Researcher: The target is chloroplastic 50S ribosomal protein L5 from Pteridomonas: MIKKIISQIHIPTIKKICINRCLGNLAQNKVILQKSINEFCLITGQYPRSTYAKKSISGFKLREKTLIGLTTTLRKNRMYSFLIRLIHFALPQLRDFKGFSLKQFDTFGNYHFGIKNQVIFPELNSEDIPYLFGFNISIITSITNLNENISLLKSLDFPFE

The starting design is a 63-residue minibinder: MVEELLRVLAENPEEVYRSYLLFVRRPRRKGEKPVLPATPLTRRIARILARAGFPGFDEVFEN

Structure prediction before any mutation:
Amino acid sequence: MIKKIISQIHIPTIKKICINRCLGNLAQNKVILQKSINEFCLITGQYPRSTYAKKSISGFKLREKTLIGLTTTLRKNRMYSFLIRLIHFALPQLRDFKGFSLKQFDTFGNYHFGIKNQVIFPELNSEDIPYLFGFNISIITSITNLNENISLLKSLDFPFE
Amino acid sequence: MVEELLRVLAENPEEVYRSYLLFVRRPRRKGEKPVLPATPLTRRIARILARAGFPGFDEVFEN
């Protein structure tokens, strides 16, 4: 009885924000890769990590990991600064935007969404961006209750439909 | 969580303010102005920035 009550009073917070981008085959172009790394650094203040896919096996090679994308994880102070810049500077620049769908919460209460045009971030200059890859953003919360997580994101002015 | 976000802003306002300046200076179509939503939270953000020596955030709020 008491263990149930204690677990139900956990305060919902955001634990971390994961930002990732899939470059696919374009990751092999050093210029595109470096510019994408620079975009991550400008937006997040952190150098991104590489993500890899298993390469298709030819008869001549052992298994080989192929760079296909970039990712980073934001926590604490950088997470909070990013949240303000995302919600209050970047997202309002979306034209004809009606809000993000409430259906994109996963079974663990985390919220996943994508930004198709990364130029909404003021730190990025459209003249320096060769491709509109966008970003996939995952907001990882402390609790699984859907309604509490919706209220949490709404309290930060997050735009839902 | 809002209070923690605002506390961090008050301690480290420069990154957010730099982003605001870039937002204001961004090229726009003729007659188009930078506009941000005016909410209780954005007004609190503006006051914190102004107290830290970074004014003007509320000049772009929608009416």
């Amino acid at each position: 009885m008491i263990k149930k009550i204690i677990s139900q009073i956990h305060i919902p917070t955001i634990k971390k924000i994961c930002i990732n981008r899939c470059l696919g085959n374009l990751a092999q172009n050093k210029v595109i890769l470096q510019k994408s790394i620079n975009e991550f650094c400008l937006i997040t203040g952190q150098y991104p990590r590489s993500t890899y896919a298993k390469k298709s096996i030819s008869g001549f090679k052992l298994r080989e990991k192929t760079l296909i994308g970039l990712t980073t994880t934001l926590r604490k102070n950088r997470m909070y600064s990013f949240l303000i810049r995302l919600i209050h500077f970047a997202l309002p620049q979306l034209r004809d935007f009606k809000g993000f769908s409430l259906k994109q919460f996963d079974t663990f209460g985390n919220y996943h969404f994508g930004i198709k045009n990364q130029v909404i971030f003021p730190e990025l200059n459209s003249e320096d961006i060769p491709y509109l890859f966008g970003f996939n953003i995952s907001i990882i919360t402390s609790i699984t209750n859907l309604n509490e997580n919706i209220s949490l994101l709404k309290s930060l002015d997050f735009p839902f439909e | 969580m809002v209070e923690e976000l605002l506390r961090v802003l008050a301690e480290n306002p420069e990154e957010v303010y730099r982003s605001y300046l870039l937002f204001v200076r961004r090229p726009r179509r003729k007659g188009e102005k930078p506009v941000l939503p005016a909410t209780p939270l954005t007004r609190r953000i503006a006051r914190i920035l102004a107290r830290a020596g970074f004014p003007g955030f509320d000049e772009v709020f929608e009416n």

How does it sit?

Modeller: Structures and binding effects alike are computed by a model, not measured. The binder's first helix lies along the target's Y80 and I84, its second crosses R85 and F89, and its third starts beside H88. Its R26 reaches the target loop around P122. This design begins as the current lead.

Researcher: What about V2F with I45V? V2 touches the target's S155, and I45 grazes I84 and H88.

Modeller: The design is predicted to bind far more weakly. F2 only brushes the target, and V45 has no lasting contact. The ring may fit poorly, while valine may be too short.

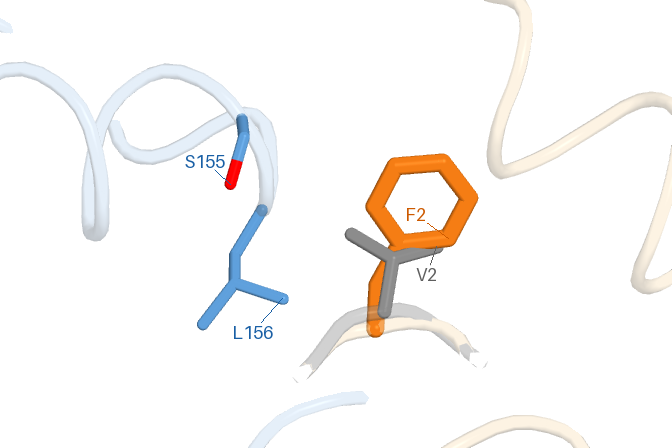
V2F near the target's S155 and L156, with old side chains gray, new ones orange and target residues blue. These views use one predicted model apiece and draw its polar contacts as dashes; only those that persist from model to model count as bonds in the text.

Researcher: And M1F with V2M? M1 rests on the target's T13, I14, Y80 and L152.

Modeller: These are predicted to impair binding greatly. F1 additionally reaches M79, L83 and L156, and M2 adds L156, so the contacts don't explain the loss.

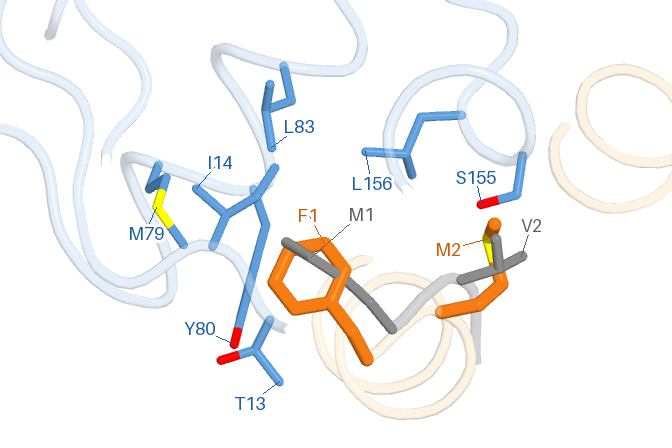
M1F and V2M with the target's T13, I14, Y80 and L156.

Researcher: E15 forms a salt bridge with the target's R85. What do E15D and I45Y do?

Modeller: Predicted binding is about unchanged, so the current lead stays. D15 keeps the bridge and Y45 hydrogen-bonds to the target's H88, but the binder's L41 loses H88, perhaps cancelling any gain.

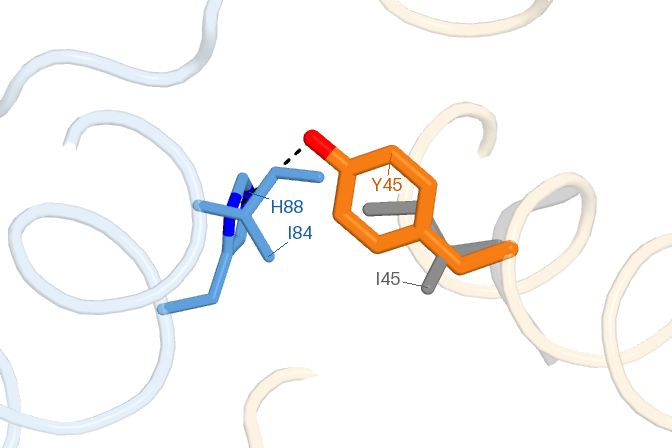
I45Y with the target's I84 and H88.

Researcher: R26Y with L36K? R26 hydrogen-bonds to the target's Q93 and the backbone of V119, F121 and L124; L36 leans on F89.

Modeller: Much weaker binding is predicted. Neither replacement holds a contact. Tyrosine probably cannot mimic arginine's several hydrogen-bond donors, and charged lysine is a poorer partner for an aromatic ring.

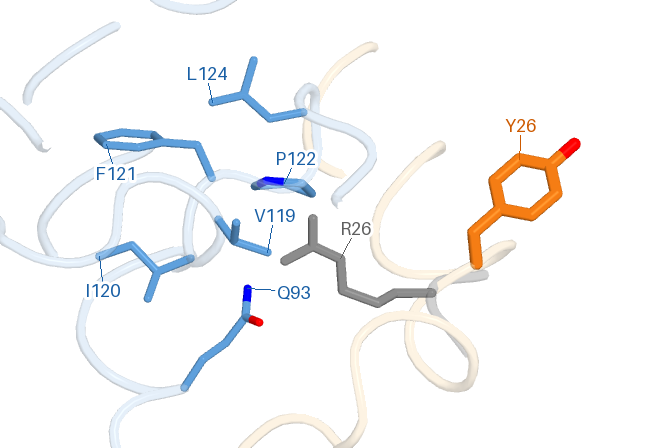
R26Y with the target's Q93, V119, F121 and L124.

Researcher: Suppose R26V comes with T42Y, where threonine touches the target's H88?

Modeller: That is predicted to impair binding severely, and no reliable bound arrangement emerges. Valine's side chain cannot make arginine's hydrogen bonds, and tyrosine may crowd H88.

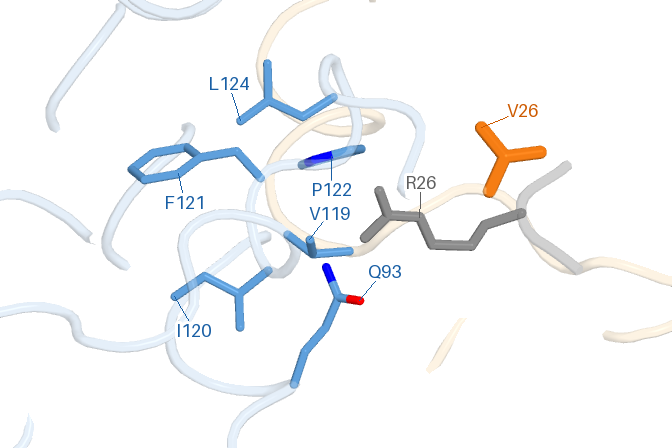
R26V overlaid on the current lead's pose, with the target's Q93, V119 and F121.

Researcher: What about M1G and F23T? F23 sits against the target's Q93 and P122.

Modeller: The design is predicted to bind more weakly. Both smaller residues merely skim the target, suggesting lost nonpolar packing.

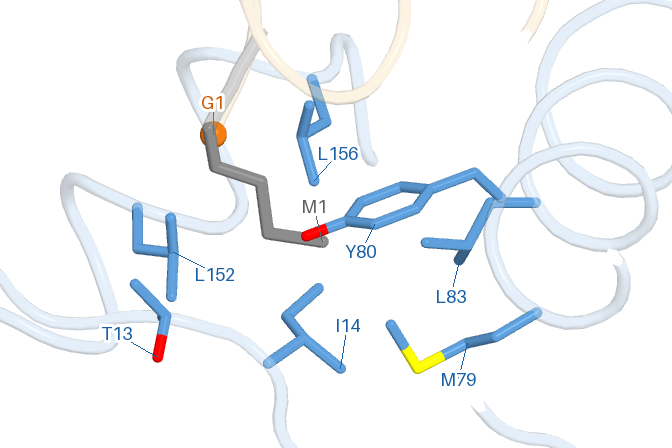
M1G with the target's T13, I14, Y80 and L152.

Researcher: L9 contacts the target's I84, and L41 its H88, L156 and D157. How do L9F and L41E fare?

Modeller: They are predicted to impair binding sharply, leaving the placement uncertain. The ring may be too bulky, or glutamate may sit badly near D157; the pair doesn't separate these possibilities.

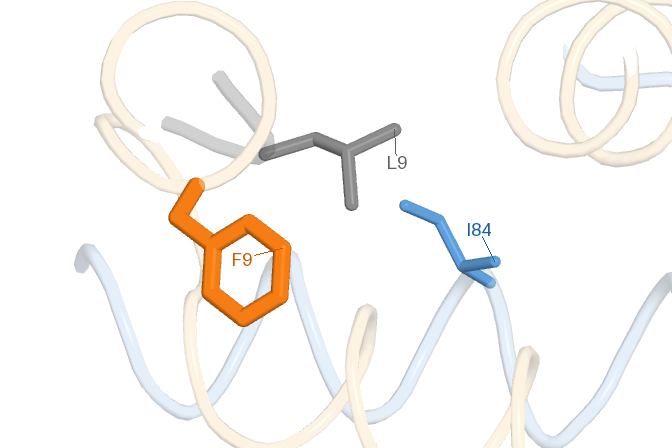
L9F overlaid on the current lead's pose, with the target's I84.

Researcher: And N12L with T42P? N12 just reaches the target's N77, and T42 meets H88.

Modeller: Far weaker binding is predicted, without a trustworthy pose. Proline might distort the binder's third helix, or losing asparagine might unsettle the turn between its first two.

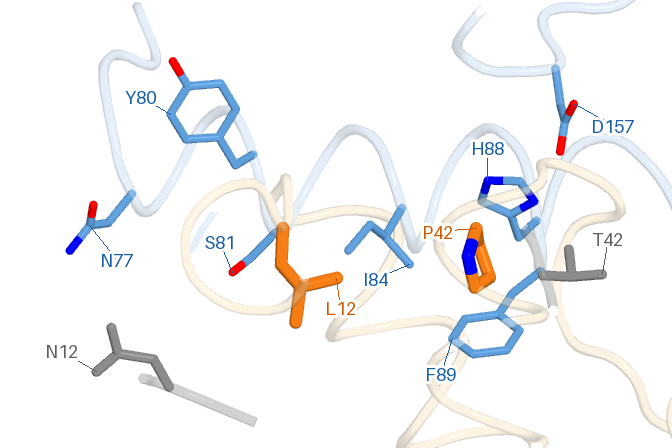
T42P and N12L overlaid on the current lead's pose, with the target's N77 and H88.

Researcher: L5 lies on the target's Y80 and I84. What happens with L5Q and F23M?

Modeller: The pair is predicted to impair binding heavily. Q5 keeps both neighbours, but its polar amide probably suits that oily surface poorly. M23 keeps P122 and trades Q93 for F89.

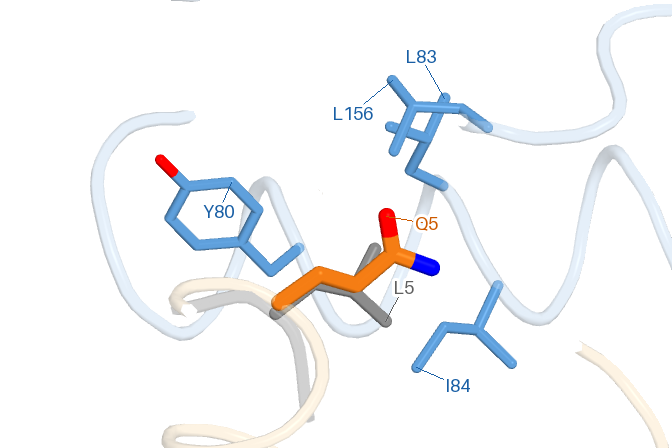
L5Q with the target's Y80, L83, I84 and L156.

Researcher: V2I with T39S? V2 meets the target's S155, and T39 hydrogen-bonds to D157.

Modeller: This design is predicted to bind more weakly. S39 keeps the bond, while I2 shifts to L156. The binder's V16 loses F89 and its L41 loses D157, so altered packing may be responsible.

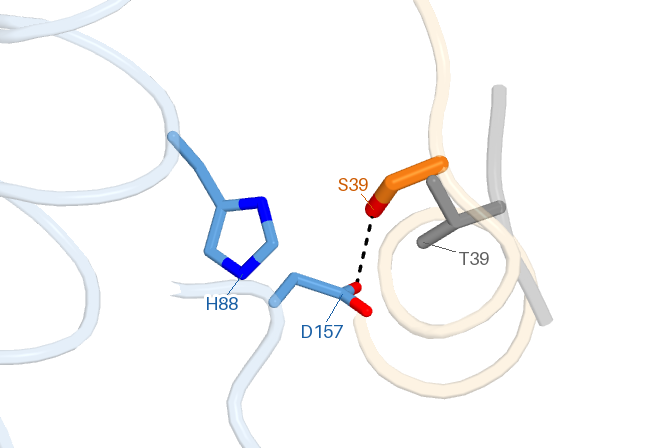
T39S with the target's H88 and D157.

Researcher: What about L5I and L41D, at the leucines touching the target's Y80 and H88 respectively?

Modeller: Predicted binding hardly moves, and the current lead stands. I5 stays nonpolar and adds L156. D41 lies near the like-charged D157 but hydrogen-bonds to it through its own backbone. Gains and costs may balance, so an acid here isn't necessarily ruinous.

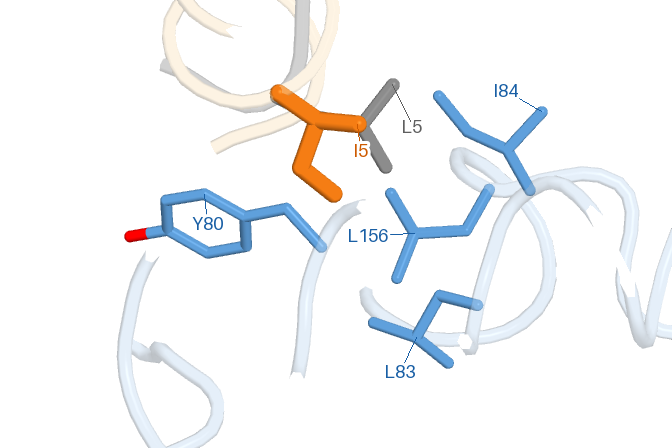
L5I with the target's Y80, I84 and L156.

Researcher: V8A with S19A? V8 touches the target's N77 and Y80; S19 touches R85 and F89 and hydrogen-bonds to E123.

Modeller: These are predicted to improve binding, and the design becomes the current lead. Both alanines retain the packing, though the E123 bond goes. The binder's E4 and E15 gain hydrogen bonds to Y80 and S81, but those also appear in weaker designs. Alanine's small size and preference for helices may help.

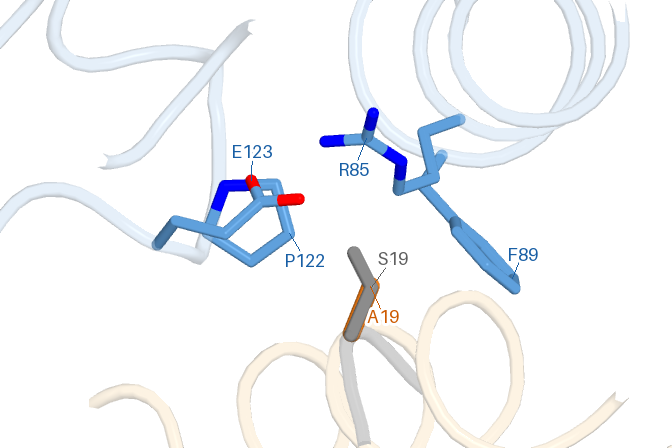
S19A with the target's R85, F89 and E123.

Researcher: On that background, Y20E and L22I? Y20 contacts the target's F89, and L22 its P122 and E123.

Modeller: The design is predicted to bind much more weakly, with no dependable pose. A charge beside F89 is plausibly costly, and isoleucine's branching may disturb the helix.

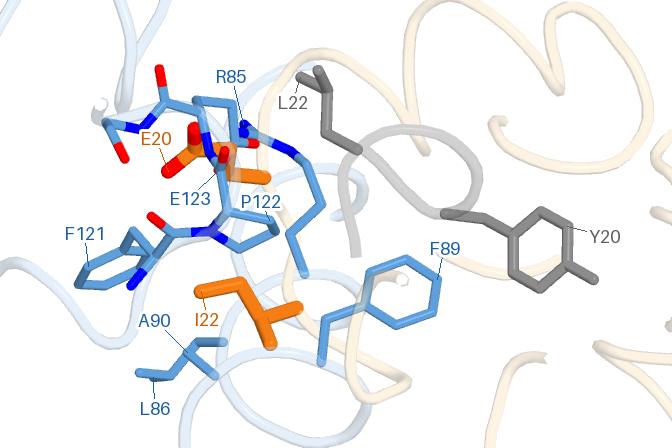
L22I and Y20E overlaid on the current lead's pose, with the target's F89, P122 and E123.

Researcher: A19L with R29T? A19 nestles against the target's R85 and F89, and R29 is near the similarly charged R95.

Modeller: They are predicted to impair binding drastically, and the binder finds no convincing placement. Removing a repulsion should help, so I suspect leucine is too large, though neither edit is isolated.

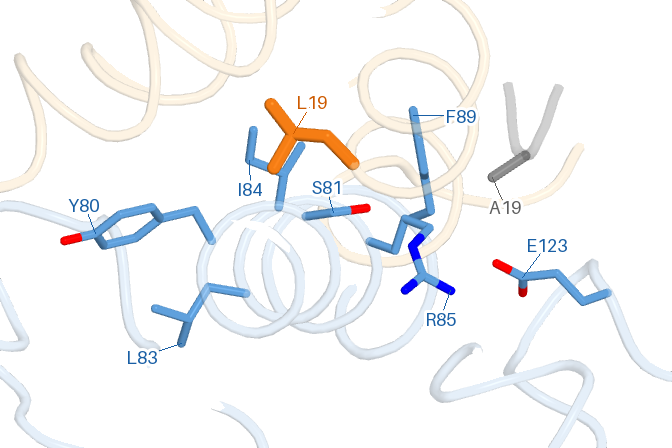
A19L overlaid on the current lead's pose, with the target's R85, F89 and E123.

Researcher: And L5M with T42S? L5 now touches the target's Y80, L83 and I84, and T42 still meets H88.

Modeller: This design is predicted to bind more tightly and takes over as the current lead. M5 trades L83 for L156, perhaps aided by its flexibility. S42 only grazes the target, possibly making room for the binder's I45, which now presses on H88. The binder's L36 also gains P92.

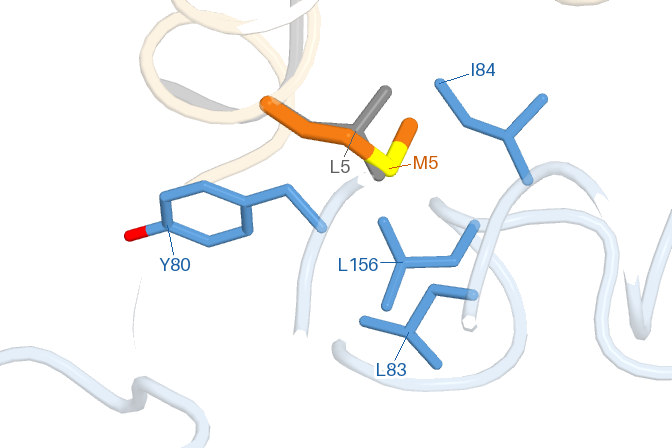
L5M with the target's Y80, L83, I84 and L156.

Researcher: Y20 and F57 both touch the target's F89. What do Y20F and F57L do?

Modeller: Together they are predicted to improve binding, giving a new current lead. Both replacements still contact F89. Shedding a hydroxyl and some bulk may suit that nonpolar cluster, but the contacts show no clear cause.

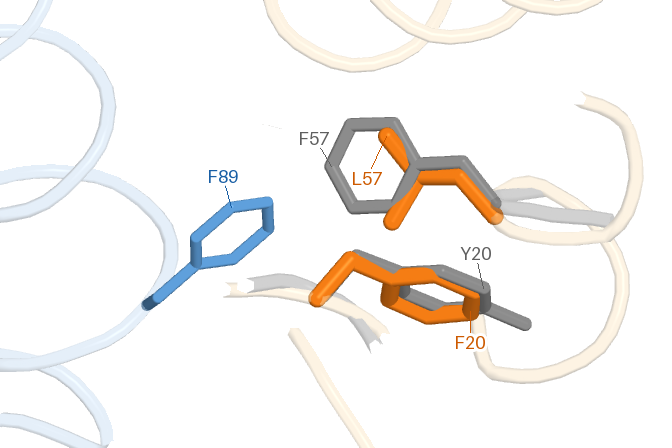
F57L and Y20F with the target's F89.

Researcher: E15Q with R26Y? E15 bonds to the target's S81 and R85, and R26 still grips the loop backbone.

Modeller: Weaker binding is predicted. Q15 keeps the S81 hydrogen bond but forfeits the salt bridge, and Y26 holds nothing steadily. The binder's R28 takes up backbone bonds to V119 and F121, perhaps softening the loss.

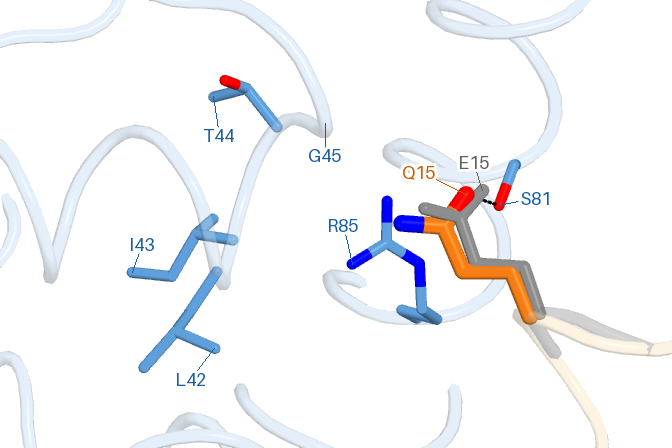
E15Q with the target's S81 and R85.

Researcher: Which design comes out best overall?

Modeller: The one carrying L5M, V8A, S19A, Y20F, T42S and F57L. It is predicted to bind far more tightly than the start, with a confidently modelled interface: MVEEMLRALAENPEEVYRAFLLFVRRPRRKGEKPVLPATPLSRRIARILARAGFPGLDEVFEN

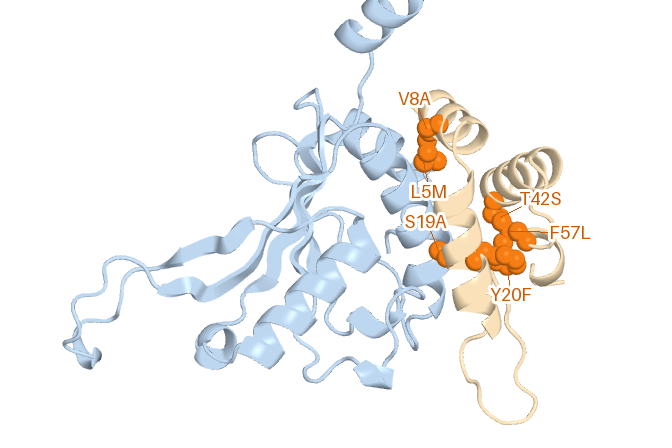
The final complex, with the target pale blue, the binder pale orange and changed side chains as orange spheres.

Researcher: What does this target want from a binder?

Modeller: Since edits came in pairs, individual roles are inferred. The predictions favor nonpolar side chains on two patches: the binder's M1, M5 and L9 around the target's Y80 and I84, and its V16, F20, L36 and L57 around F89. Binder L22 and F23 cover the target's P122. Polar anchors complete the interface: R26 to the target's loop backbone, an acid at binder position 15 to R85, and T39 to D157.

They also favor small residues at binder positions 8, 19 and 42, and keeping V2. They argue against replacing R26, shrinking M1 or F23, adding bulk at 9, 19 or 42, and placing glutamine at 5 or charges at 20 and 36. Extra contacts alone don't ensure tighter predicted binding.